Engineer: The target is a histidine kinase from Bowmanella, possibly just one domain of it. What is the site like?

Target: MHSHQGPIHQLVHDARRPLNNISMQAEMLKLLAKKGADESQLIDAADKIVRYCKECSHILEAVSEQAEADGTGHPHNRAE

Starting binder: MSIAEKLIKVVAKYLIEFLKEANDVLKKVIDPELREFVRSMKDEKARVLEELVEEYESDEAVELARGIVEGRPEYLDKLEELLSQ

A model of the two together, with the target as the first chain:
């Protein structure tokens, strides 16, 4: 089903979860490092941060593609 | 180097790449709302990068990360290179 709300609004909402998770897992990584946690716990936290960074990068790519479309075309002034 | 330090370097490199991408997007984005979103996202992750680098004991890396938080994007490549040693 098509949406005319604009994909940028959805991209902004979609980015909140992975951004928050990066911050949470970075804090977890710092705590685990300070307490000398097992290697597997450290790897798990780092891996989650890497995956969330990739998710955010995909969102940035989508934002960039939308910005290029707007920059080469007429800005949308009409509400749907 | 401990496993924790190695993993922090790996994570920091991914954050740096994200920040470079965000800076590139800001060169293209015209819409004020979208610009503010990308800028806010960038600022938040730059602070995360600084916090992780501060777990290092390298003063050079910390200075570069602080510069990135203060809006010195040219420090991104320098920090990435330092972390790759």
């Amino acid at each position: 089903m098509h949406s005319h709300q604009g994909p940028i609004h959805q991209l902004v909402h979609d980015a909140r979860r992975p951004l928050n998770n990066i911050s949470m897992q970075a804090e977890m990584l710092k705590l685990l490092a300070k307490k000398g946690a097992d290697e597997s716990q450290l790897i798990d936290a780092a891996d989650k941060i890497v995956r969330y960074c990739k998710e955010c990068s995909h969102i940035l790519e989508a934002v960039s593609e939308q910005a290029e479309a707007d920059g080469t075309g007429h800005p949308h002034n009409r509400a749907e | 180097m401990s496993i924790a330090e190695k993993l922090i370097k790996v994570v920091a490199k991914y954050l740096i790449e994200f920040l470079k991408e965000a800076n590139d997007v800001l060169k293209k984005v015209i819409d004020p709302e979208l610009r503010e979103f990308v800028r806010s996202m960038k600022d938040e992750k730059a602070r995360v990068l600084e916090e992780l680098v501060e777990e290092y004991e390298s003063d050079e890396a910390v200075e570069l990360a602080r510069g990135i938080v203060e809006g010195r994007p040219e420090y991104l490549d320098k920090l990435e290179e330092l972390l790759s040693q």

Analyst: It is a largely nonpolar helical surface with some charged residues, met by two binder helices. All structures and outcomes here are computed, not measured.

Engineer: Does swapping binder Ile3 to Arg, Lys45 to Ser and Glu55 to Gln weaken binding?

Analyst: Yes, predicted binding is weaker. Arg3 gains a salt bridge with target Glu39, and Gln55 still meets target Lys30. But short Ser45 loses lysine's hydrogen bonds to target Leu19 and Ser23 and its packing on Ile22, possibly the greater cost.

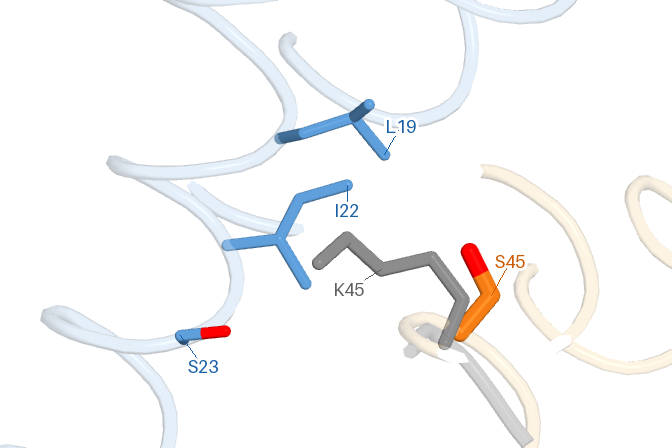
Lys45 to Ser near target Leu19, Ile22 and Ser23, with the old side chain gray, the new orange and target residues blue. Only one of the repeated predictions is pictured each time, with dashes for its possible hydrogen bonds; the discussion ignores those that don't recur across predictions.

Engineer: Do Val11 to Ile, Val25 to Leu and Glu51 to Trp undermine the starting design?

Analyst: Yes, severely: the mutant has no reliable predicted placement. The valines originally pack on target Ala46, Ile49, Leu60 and Val63, and Glu51 pairs with target Lys30. Added bulk or the lost charge could be responsible.

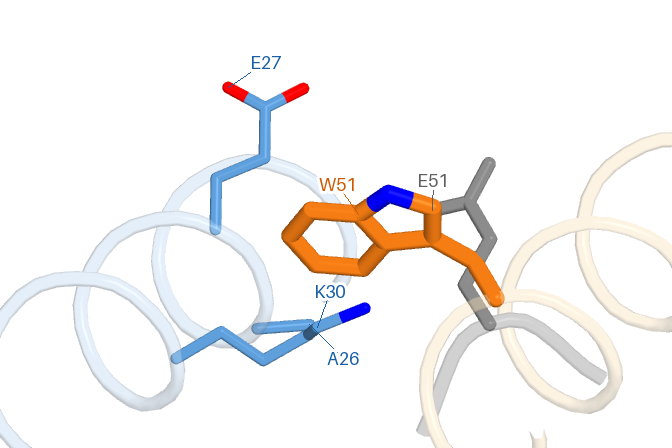
Glu51 to Trp near target Ala26, Glu27 and Lys30.

Engineer: How do Leu7 to Ile, Phe18 to Tyr and Phe37 to Ile compare?

Analyst: They probably underperform the start by far. Ile7 loses target Ala46, Tyr18 adds target Ser57, and Ile37 trades target Ala15 for Leu11. Binder Lys45 also loses its hydrogen bonds. No single cause stands out.

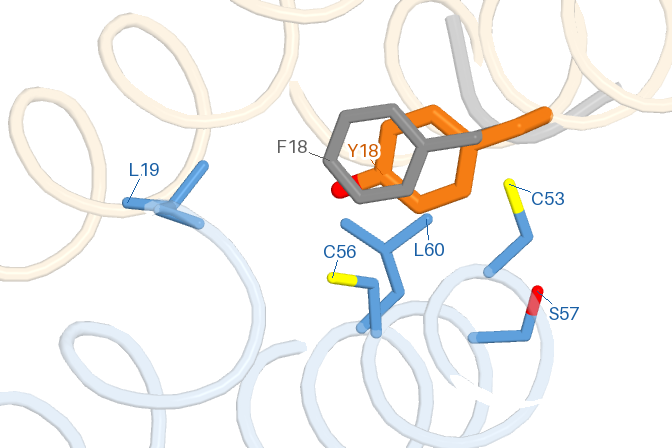
Phe18 to Tyr near target Cys56, Ser57 and Leu60.

Engineer: Is Ile3 to Val alone an improvement?

Analyst: No, it is predicted to be roughly equal. Valine still packs on target Glu39, so isoleucine's extra carbon seems dispensable.

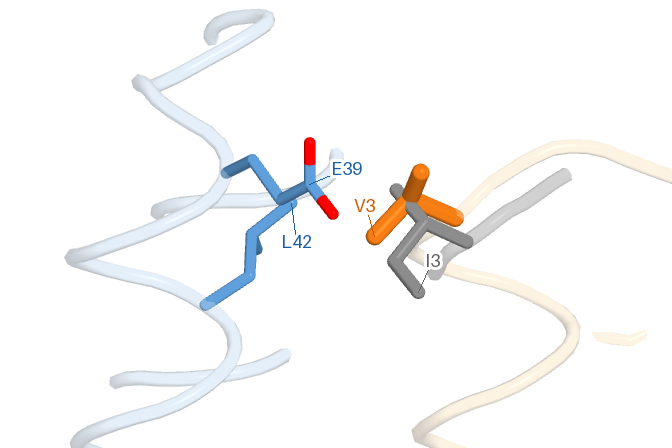
Ile3 to Val near target Glu39 and Leu42.

Engineer: Does Leu15 to Lys damage the interface?

Analyst: Yes, binding likely suffers badly, and the complex becomes uncertain. Leu15 packs on target Cys53, and lysine probably brings an unpaired charge into a greasy spot.

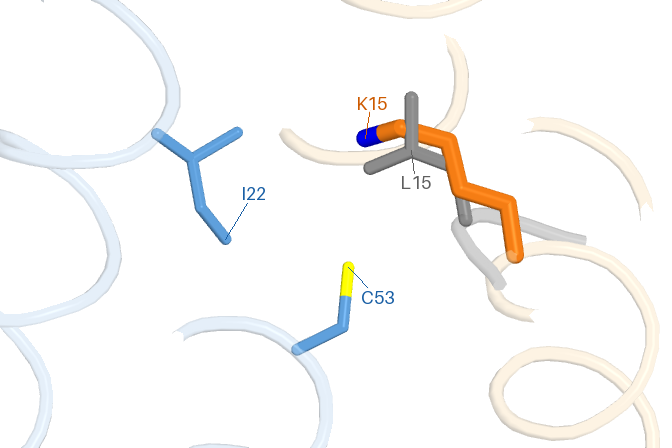
Leu15 to Lys near target Ile22 and Cys53.

Engineer: Do Val11 to Leu, Glu51 to Met and Leu52 to Val strengthen binding?

Analyst: No, predicted binding is far weaker, with no dependable arrangement. Methionine cannot keep the salt bridge to target Lys30, valine may fall short of target Ala26, and leucine may crowd target Ala46. Their effects cannot be separated.

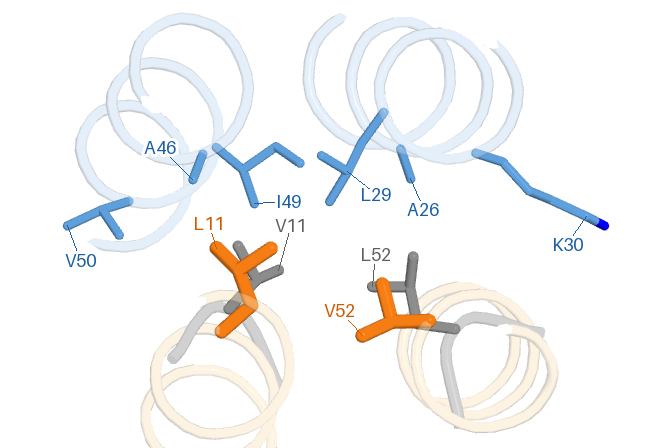
Val11 to Leu and Leu52 to Val near target Ala26, Lys30, Ala46 and Ile49.

Engineer: Do Glu21 to Tyr, Lys28 to Glu and Phe37 to Tyr make a weaker binder?

Analyst: Yes, much weaker in the prediction, which cannot place it confidently. Glu21 originally hydrogen-bonds to target Ser57. Reversing Lys28's charge could turn its attraction to target Glu68 into repulsion, while Tyr37 brings a hydroxyl toward nonpolar target Val12 and Ala15.

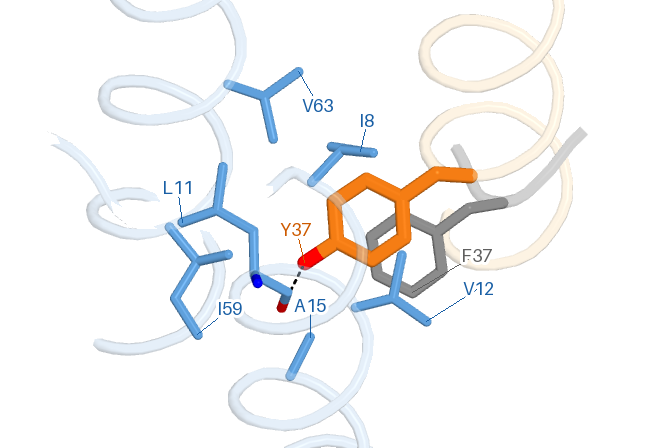
Phe37 to Tyr near target Leu11, Val12 and Ala15.

Engineer: Do Ile3 to Leu, Phe37 to Leu and Glu44 to Val undermine the interface?

Analyst: No, they are predicted to build on it, and this becomes the best design so far. Leu3 adds target Ile43, Leu37 trades target Ala15 for Leu11, and Val44 packs on target Leu19, where glutamate had no steady contact. Together, the added nonpolar packing may outweigh the hydrogen bonds lost from binder Glu21 and Lys45.

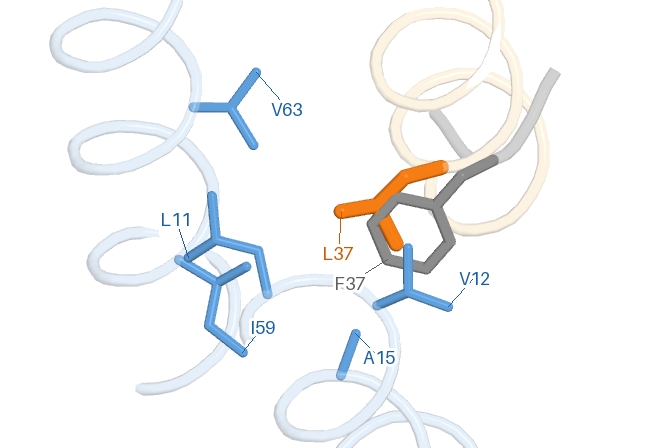
Phe37 to Leu near target Leu11, Val12 and Ala15.

Engineer: On that design, how do Ser2 to Thr, Leu19 to Ile and Val25 to Ser fare?

Analyst: They probably outperform it, and all are carried forward. Binder positions 2 and 19 have no steady target contact before or after, and Ser25 only grazes target Leu60, which valine packed against. Binder Val38 and Met41 pick up target Val63 and Cys56 respectively, so the helices may settle differently.

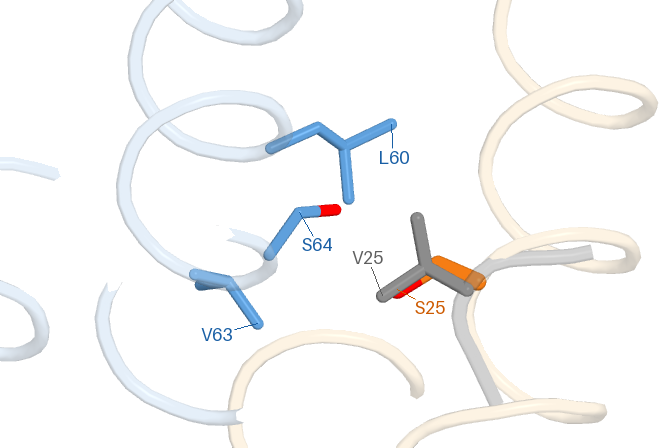
Val25 to Ser near target Leu60, Val63 and Ser64.

Engineer: Are Leu3 to Ile, Ser40 to Asp and Leu52 to Tyr an improvement?

Analyst: No, a predicted step backward. Ile3 loses target Ile43, and Asp40 gives up serine's faint touch on target Leu19. Tyr52 hydrogen-bonds to the backbone of target Ala26 and reaches Leu29 but leaves Lys30, apparently too little compensation.

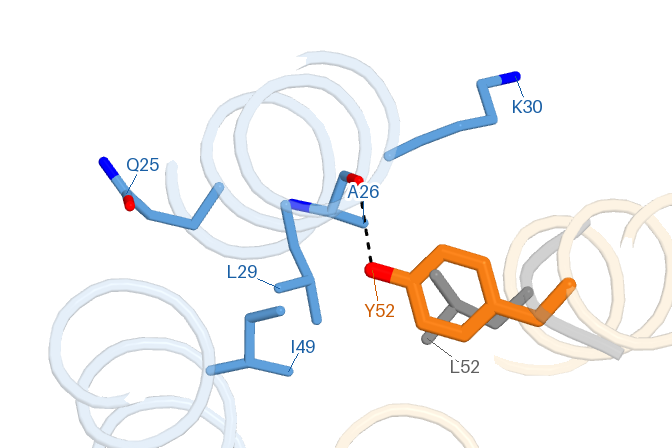
Leu52 to Tyr near target Ala26, Leu29 and Lys30.

Engineer: Does Lys45 to His damage the interface?

Analyst: No, it likely benefits binding, and joins the best design so far. Histidine keeps lysine's packing on target Ile22 and Cys56 but loses Cys53, so contacts don't explain the gain. A mostly uncharged ring may suit these nonpolar neighbours better.

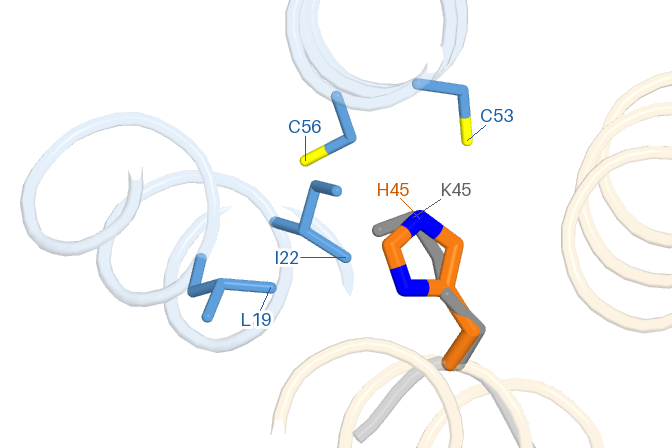
Lys45 to His near target Ile22, Cys53 and Cys56.

Engineer: Does Val11 to Ile alone strengthen binding?

Analyst: No, predicted binding is comparable, so valine stays. Both pack on target Ala46 and Ile49. That hints that the accompanying swaps caused this swap's earlier poor showing, though the background has changed.

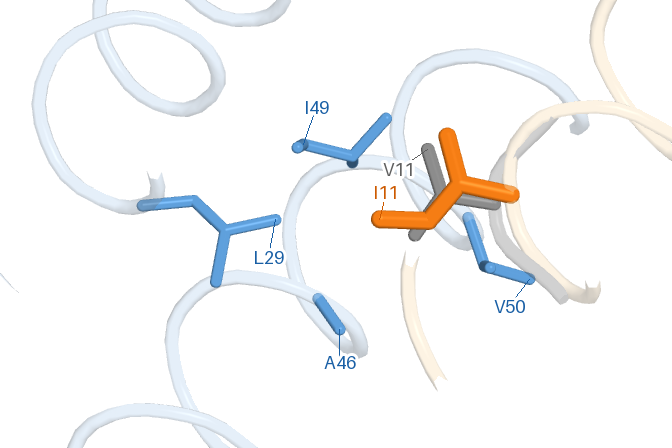
Val11 to Ile near target Ala46 and Ile49.

Engineer: Do Ser25 to Pro, Glu33 to Met and Leu52 to Ala weaken binding?

Analyst: Yes, greatly: no trustworthy complex is predicted. Ser25 and Glu33 only brush the target, but proline may disrupt the first helix, and alanine probably cannot replace leucine's packing on target Ala26 and Lys30.

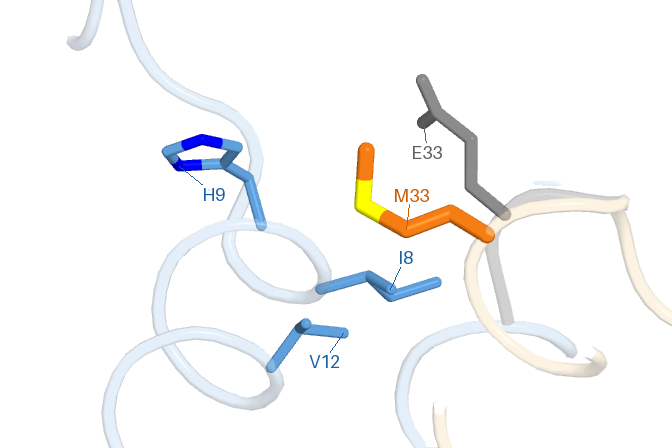
Glu33 to Met near target Ile8, His9 and Val12.

Engineer: Do Leu34 to Met, Leu52 to Ile and Glu55 to Arg undermine the best design so far?

Analyst: Yes, the prediction is worse. Met34 loses target Ala67, and Ile52 loses target Lys30 and scarcely reaches Ala26. Arg55 replaces glutamate's packing with glancing contact near target Lys30 and Lys34, whose positive charges may repel it.

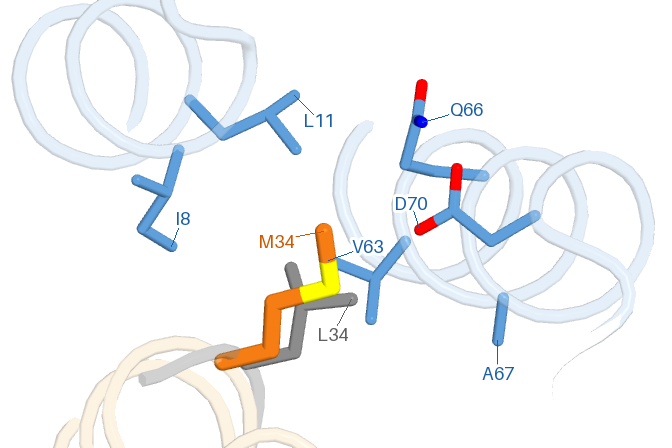
Leu34 to Met near target Ile8, Val63, Gln66 and Ala67.

Engineer: How does Tyr14 to Trp compare?

Analyst: It probably matches the best design so far, so tyrosine stays. The larger ring keeps target Val50 and Lys54 but loses Cys53, suggesting either aromatic serves.

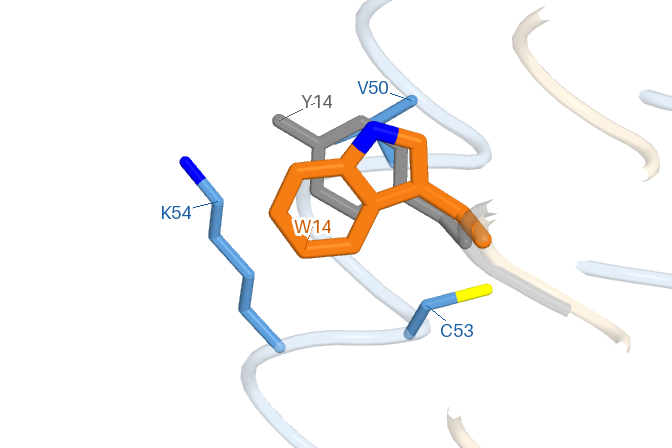
Tyr14 to Trp near target Val50, Cys53 and Lys54.

Engineer: Are Val11 to Pro, Phe18 to Arg and Glu33 to Ser an improvement?

Analyst: No, they are predicted to set it back. Pro11 loses target Ala46 and may distort the helix. Arg18 trades target Leu60 for Cys53, putting charge where a nonpolar ring sat. Ser33, like glutamate, makes only light contact.

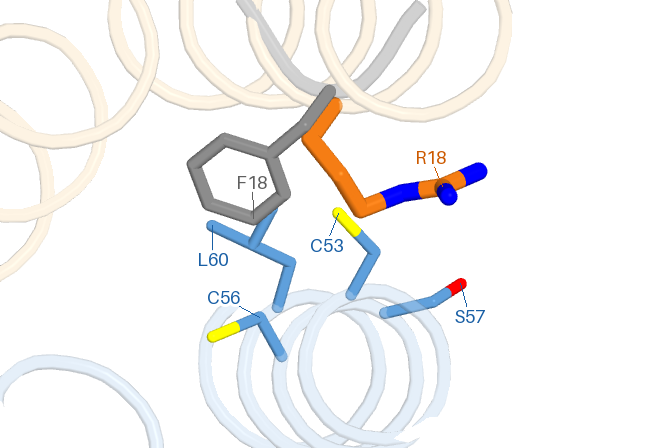
Phe18 to Arg near target Cys53, Cys56, Ser57 and Leu60.

Engineer: Do Leu7 to Ile, Tyr14 to Leu and Phe18 to Tyr damage the interface?

Analyst: Yes, binding likely suffers. Ile7 trades target Ala46 for Leu29, Leu14 loses target Lys54, and Tyr18 keeps phenylalanine's partners. Ile7 and Tyr18 also appeared together in an earlier losing mutant, so both are suspect, but neither is isolated.

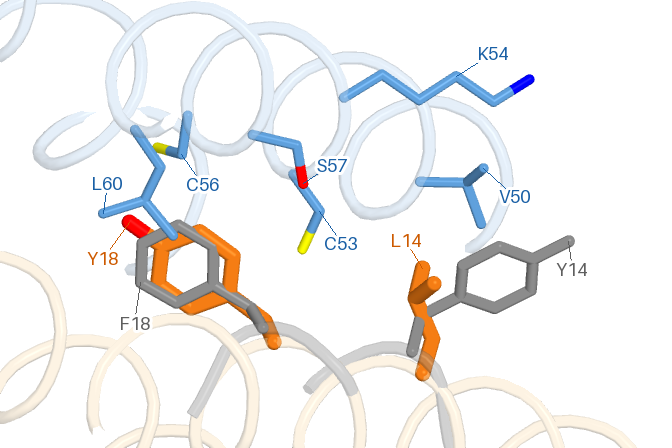
Phe18 to Tyr and Tyr14 to Leu near target Val50, Lys54, Cys56 and Leu60.

Engineer: Which design is best overall?

Analyst: The one carrying Thr2, Leu3, Ile19, Ser25, Leu37, Val44 and His45. Its predicted interface is confident, and it fares far better than the start.

Final binder: MTLAEKLIKVVAKYLIEFIKEANDSLKKVIDPELRELVRSMKDVHARVLEELVEEYESDEAVELARGIVEGRPEYLDKLEELLSQ

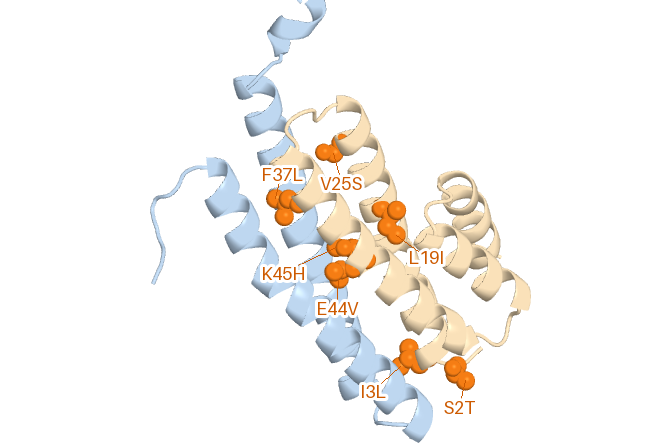
The whole final complex, target pale blue and binder pale orange, with side chains that differ from the start as orange spheres.

Engineer: What does this target want from a binder?

Analyst: The predictions favor nonpolar packing along both binder helices. On the first, that means Leu3 and Leu7 against target Ile43, valine or isoleucine at 11 against target Ala46 and Ile49, tyrosine or tryptophan at 14 over target Val50, Leu15 on target Cys53, and Phe18 on target Leu60.

On the second, they favor Leu34, Leu37, Val38 and Met41 across the target patch from Ile8 to Ala15 and Ile59 to Ala67, Val44 on target Leu19, histidine over lysine at 45 beside target Ile22, and Leu52 on target Ala26 and Lys30.

The clearest thing to avoid is lysine at binder position 15. With less certainty, since these swaps came in groups, the predictions also disfavor helix prolines, arginine at 18 or 55, and replacing Leu7, Glu51 or Leu52.